Student: The target is a Crp/Fnr family transcriptional regulator from Flavobacteriaceae.

Target sequence: MIKRSEKMQYEFDRLLDDLKNENEDAFNELLGIYKQGSCRKGETLIQIHKPCTNLYWITSGIVKQYQDREDGTRYTKWFVFEGDLLSSPHSFKFGDPSSEGAEALEDCEFMYMSRADGDALCEKYSCVNTFFKLLAELYFIEANARVFFMQAYSAKEKYDHIMKYNSHMLLRLPQKEIASFLGIRKETLSRIRKYS

Starting nanobody: QVQLVESGGGLVQPGGSLRLSCAASRSTFELLFSGWYRQAPGKERESVASHANNGKTAYADSVKGRFTISRDNAKNTVYLQMNSLKPEDTAVYYCTTRFLFRLGESWGQGTQVTVSS

Tutor: All structures and outcomes here are computed predictions that no measurement has confirmed.

Student: Numbering sequentially along each chain, what does G104Q in the binder's CDR3 do?

Tutor: It is predicted to destabilize the complex. G104 only grazes target R4, Q9 and D84, and the variant has no reliable binding pose, so contacts cannot explain the loss. The starting design remains the parent sequence.

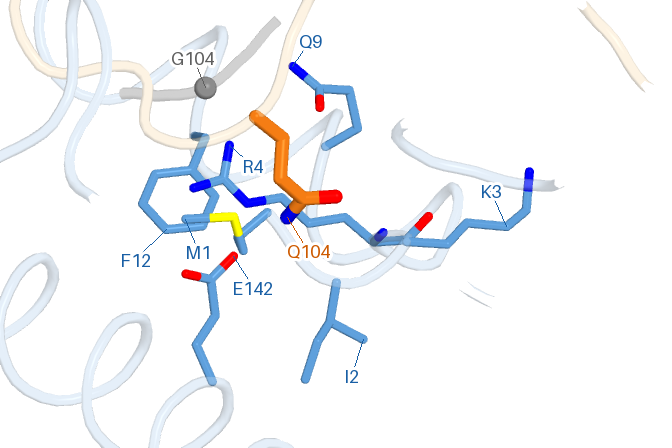
G104Q laid onto the parent's pose near target R4, Q9 and F12, with the old residue gray, the new one orange and target residues blue. Each close-up shows one of several predicted models, with close polar atoms joined by dashes; the text counts only contacts that most of the models share.

Student: What about F33N in CDR1 with R98N and E105K in CDR3?

Tutor: Predicted stability is about unchanged, and the parent sequence stays. Binder F33 rests against target E82 and R172, binder R98 hydrogen-bonds to E82's backbone and pairs with target D84, and binder E105's backbone bonds to target Q9. Both asparagines make only faint contact, and K105 makes none that lasts. The variant docks differently, so this says little about whether the original pose needs those contacts.

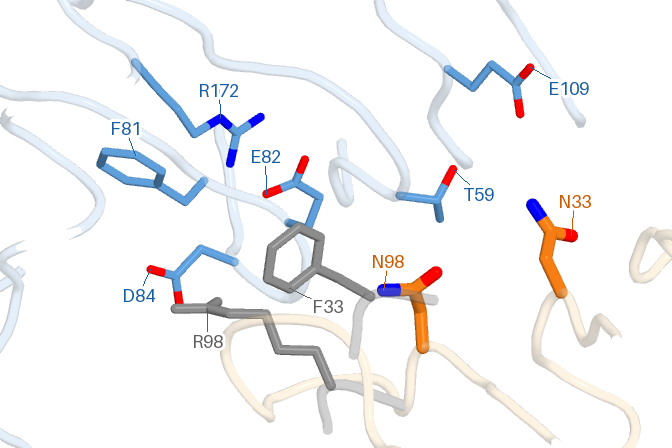
R98N and F33N, with target T59, E82, D84 and R172.

Student: And F29M with L32K, both in CDR1?

Tutor: That is a predicted loss, so neither is kept. Binder F29 lies against target L16 and F27, and binder L32 against target T59 and E82. The variant cannot be placed with confidence, and neither substitution can be blamed alone.

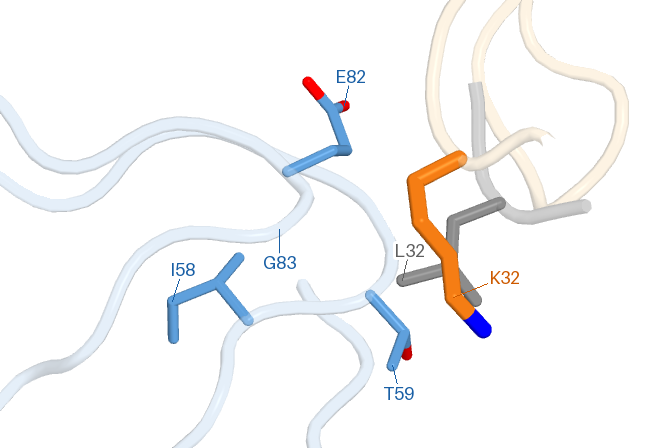
L32K beside target I58, T59, E82 and G83.

Student: How do F101W and L103F in CDR3 fare?

Tutor: They give a large predicted gain and enter the parent sequence. W101 keeps the phenylalanine's partners, target L16, L31, Y34, W57 and M111. L103 meets target F12, L135 and Y139, with a backbone bond to R4, while F103 sits among target F12, L15, L16, W57, L85 and L135. Larger aromatics plausibly fill this hydrophobic surface better, although binder F29 and R102 lose some packing. This variant cannot divide the credit.

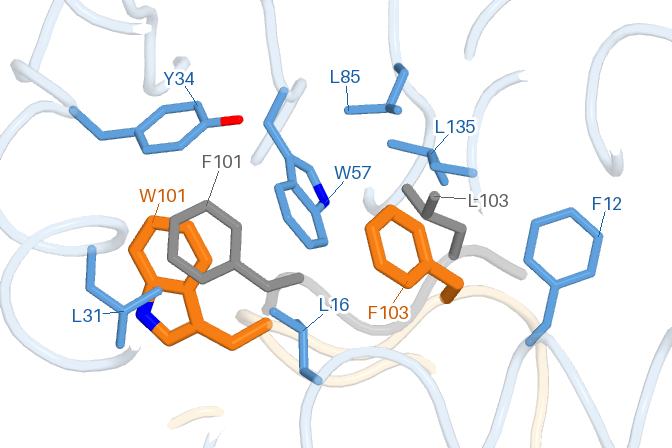
F101W and L103F among target F12, L16, L31, Y34, W57, L85 and L135.

Student: What happens with L100Q, also in CDR3?

Tutor: It is predicted to stabilize the complex and is carried forward. Leucine only brushes target T59 and M111, whereas glutamine settles against M111, perhaps thanks to its longer reach. A salt bridge also appears between binder framework residue E44 and target K164.

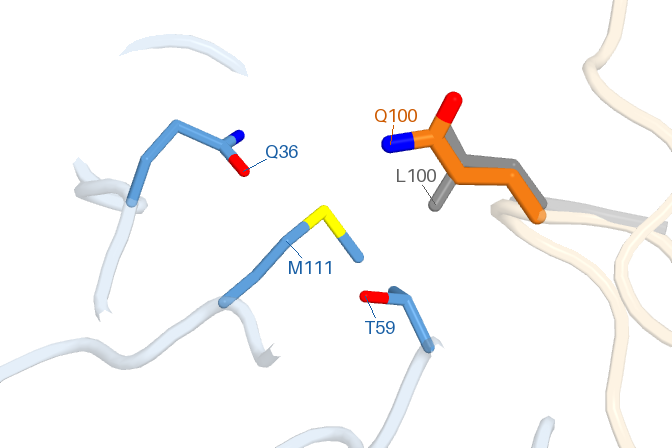
L100Q with target Q36, T59 and M111.

Student: What does F33R do in CDR1?

Tutor: It brings a large predicted loss and is dropped. F33 lies against target E82, H168 and R172, and with arginine no dependable pose emerges. A positive charge near R172 may be unwelcome, but that is an inference.

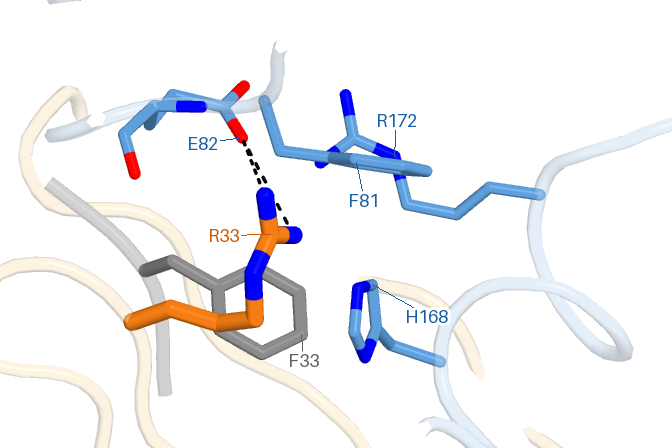
F33R near target F81, E82, H168 and R172.

Student: And F29Y, in the same loop?

Tutor: The prediction is essentially neutral, so the parent sequence keeps F29. That residue now has no persistent target contact, and tyrosine only skims target F27.

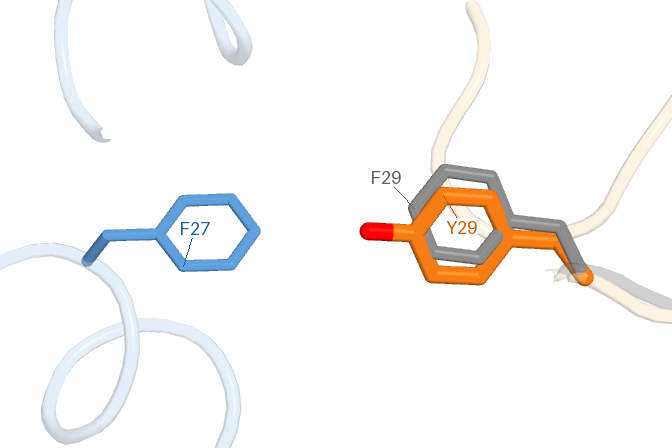
F29Y beside target F27.

Student: What about W101L in CDR3?

Tutor: This substitution is predicted to destabilize the complex. Leucine still reaches target L16 and L31 but gives up Y34, W57 and M111, and binder E44 loses its packing against target K164. The smaller side chain seems unable to span the patch, and W101 stays.

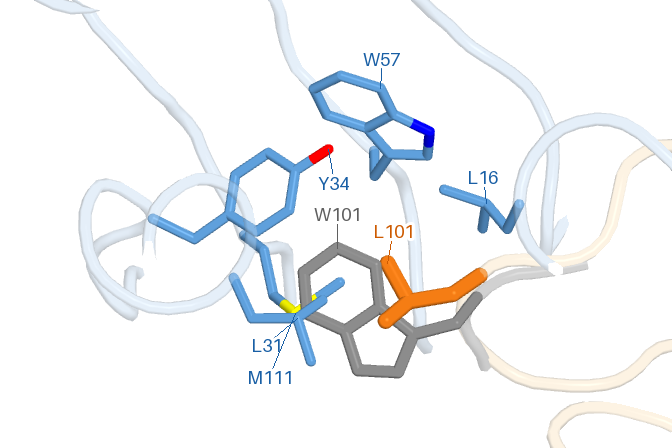
W101L among target L16, L31, Y34, W57 and M111.

Student: Suppose W101F comes with T28F in CDR1 and A52S in CDR2?

Tutor: The predicted loss is large, and none is kept. F101 retains the tryptophan's partners except target Y34. Binder position 28 goes from no steady contact to grazing target K20 and F27, while S52, like alanine, barely reaches target E82 and R172. Binder F33, Y37 and E44 also lose contacts. The smaller ring may contribute, but its effect is not isolated.

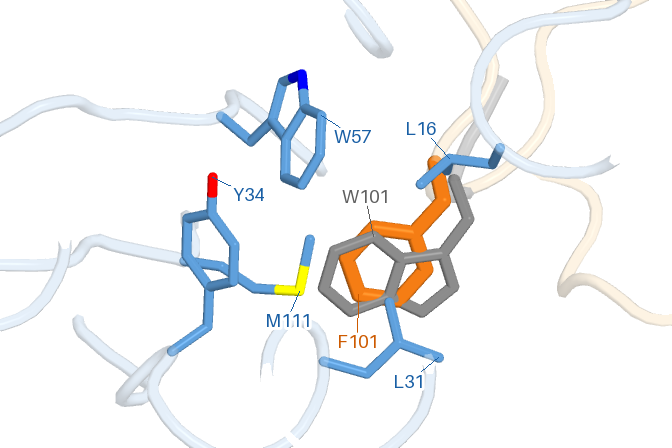
W101F with target L16, L31, Y34, W57 and M111.

Student: How about L32Q in CDR1 with A58D in CDR2?

Tutor: Together they are predicted to destabilize the complex strongly, so the parent sequence stands. Q32 keeps target T59 but loses E82. A58 rests on target L171, and aspartate adds contact with target R172 without forming a salt bridge. Binder R98 gains packing, but E44, N54 and F103 lose polar links. Burying polar groups at either site could be costly.

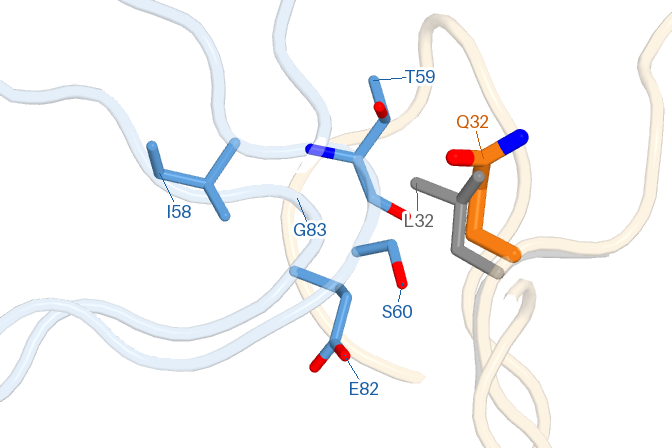
L32Q near target T59, S60 and E82.

Student: And L32Y on its own?

Tutor: It gives a large predicted loss, and L32 stays. Tyrosine meets the same target T59 and E82, so local contacts do not explain it. Its bulk may displace other parts of the binder: E44 loses its bridge to target K164, Q100 its packing against target M111, and F103 its backbone bond to target Q9.

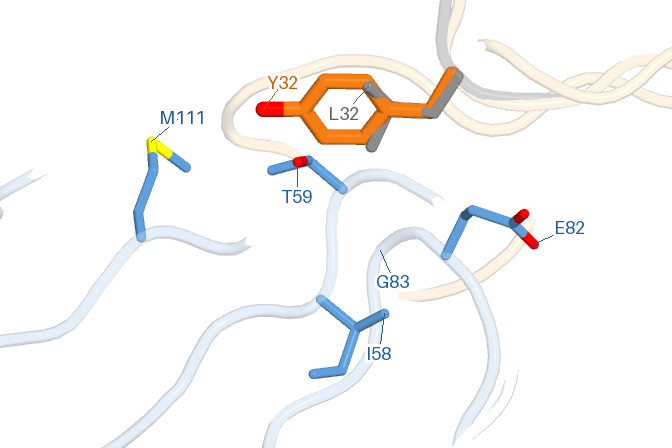
L32Y with target T59, E82 and M111.

Student: What if L32Q is paired with F103R in CDR3?

Tutor: The pair is predicted to destabilize the complex greatly and is discarded. Q32 again loses target E82. R103 forms salt bridges with target D84 and E142, but of the phenylalanine's hydrophobic partners it keeps only F12, and the pose shifts. The new polar contacts apparently cannot repay the lost packing, though either substitution may contribute.

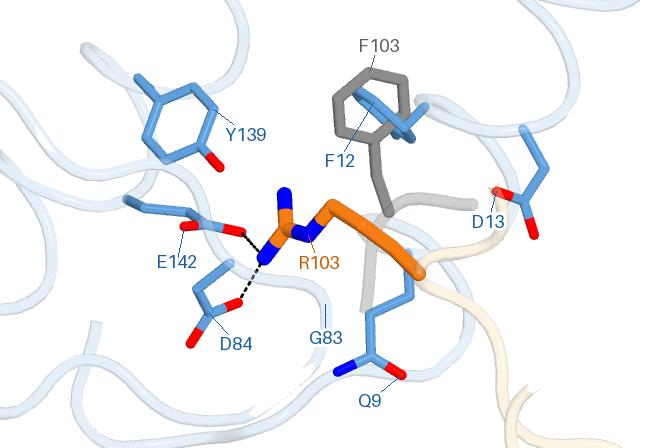
F103R among target Q9, F12, D13, D84 and E142.

Student: What does R102S do in CDR3?

Tutor: The result is a predicted loss, so R102 remains. Arginine bonds to the backbone of target D13 and forms a salt bridge with D17, while serine only grazes target G83. This acidic stretch of helix seems to suit a long, positive side chain.

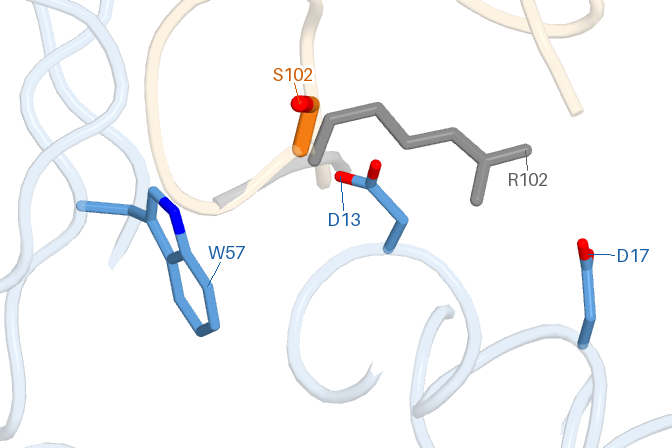
R102S with target D13, D17 and W57.

Student: And F103L, next door?

Tutor: Predicted stability hardly moves, and the parent sequence keeps F103. Leucine holds on to target F12, L15, W57 and L85, losing L16, F131, L135, Y139 and the backbone bonds to R4 and Q9. Binder R102 gains a salt bridge with target D13. Either hydrophobic residue seems to serve, suggesting that F101W supplies most of the earlier paired gain.

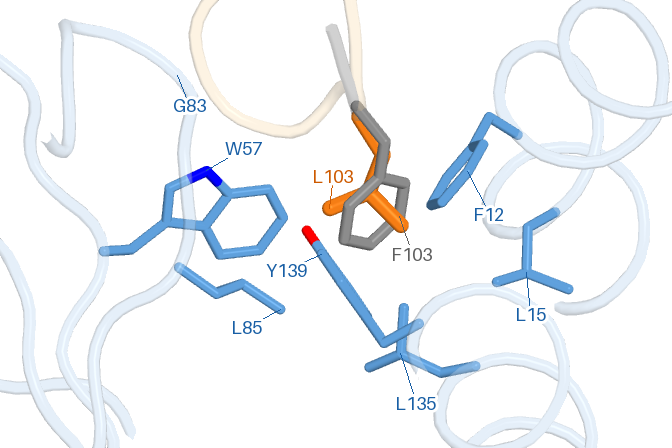
F103L among target F12, L15, W57, L85, L135 and Y139.

Student: What about N53K in CDR2 with R98K and G104Q in CDR3?

Tutor: This variant is predicted to stabilize the complex and becomes the parent sequence. K53 trades asparagine's hydrogen bonds to target T59 and S60 for a salt bridge with target E109. K98 keeps the bridge to target D84 and lies against G83, losing the bond to E82's backbone. Where glycine made only glancing contact, Q104 hydrogen-bonds to target R4, D13 and the backbone of Q9. Binder F33, Y37 and F103 give up some contact.

G104Q alone is a predicted loss in the starting design, so either its effect depends on the surrounding sequence or its companions outweigh it.

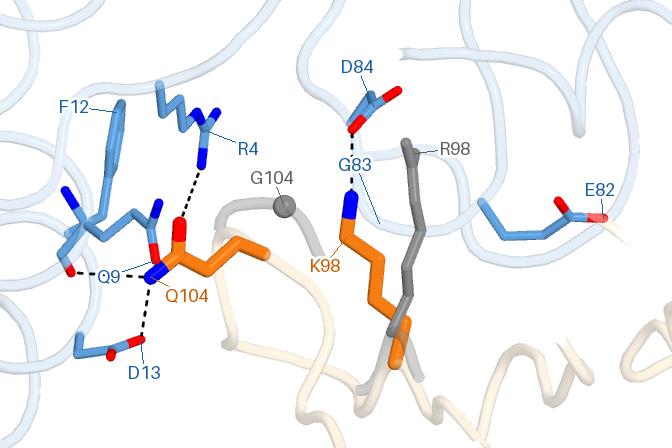
R98K and G104Q with target R4, Q9, D13, E82, G83 and D84.

Student: Which design is best overall?

Tutor: That variant, with a large predicted gain over the start and a confidently modelled interface. It carries N53K, R98K, L100Q, F101W, L103F and G104Q.

Final sequence: QVQLVESGGGLVQPGGSLRLSCAASRSTFELLFSGWYRQAPGKERESVASHAKNGKTAYADSVKGRFTISRDNAKNTVYLQMNSLKPEDTAVYYCTTKFQWRFQESWGQGTQVTVSS

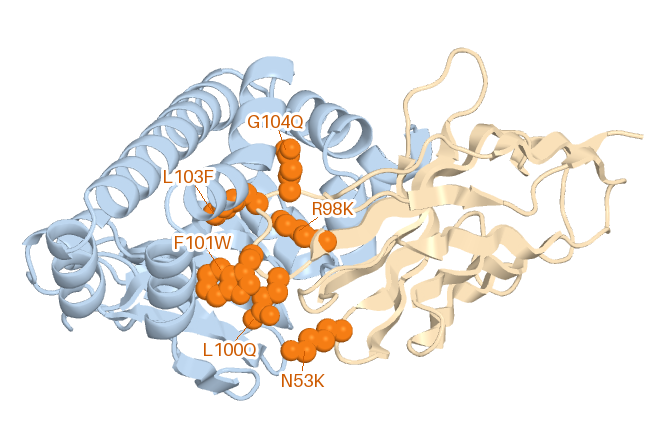
The whole final complex, with the target pale blue, the binder pale orange and side chains that differ from the start as orange spheres.

Student: So what does this target want from a binder?

Tutor: The predictions favor a hydrophobic anchor in CDR3: tryptophan at 101 across target L16, L31, Y34, W57 and M111, and phenylalanine or leucine at 103 against target F12, L15 and W57. Around it they favor glutamine at 100 against target M111, arginine at 102 facing target D17, and leucine at 32 against target T59 and E82.

Lysines at 53 and 98, paired with target E109 and D84, and a hydrogen-bonding glutamine at 104 are supported only as a set. Binder framework residues Y37, E44 and S47 meet target H168, K164 and S167, but no variant tests them.

The predictions disfavor shrinking binder 101 or 102, tyrosine at 32 and arginine at 33. Lysine or glutamine at 32, aspartate at 58 and arginine at 103 also look risky, though each appears only in combination.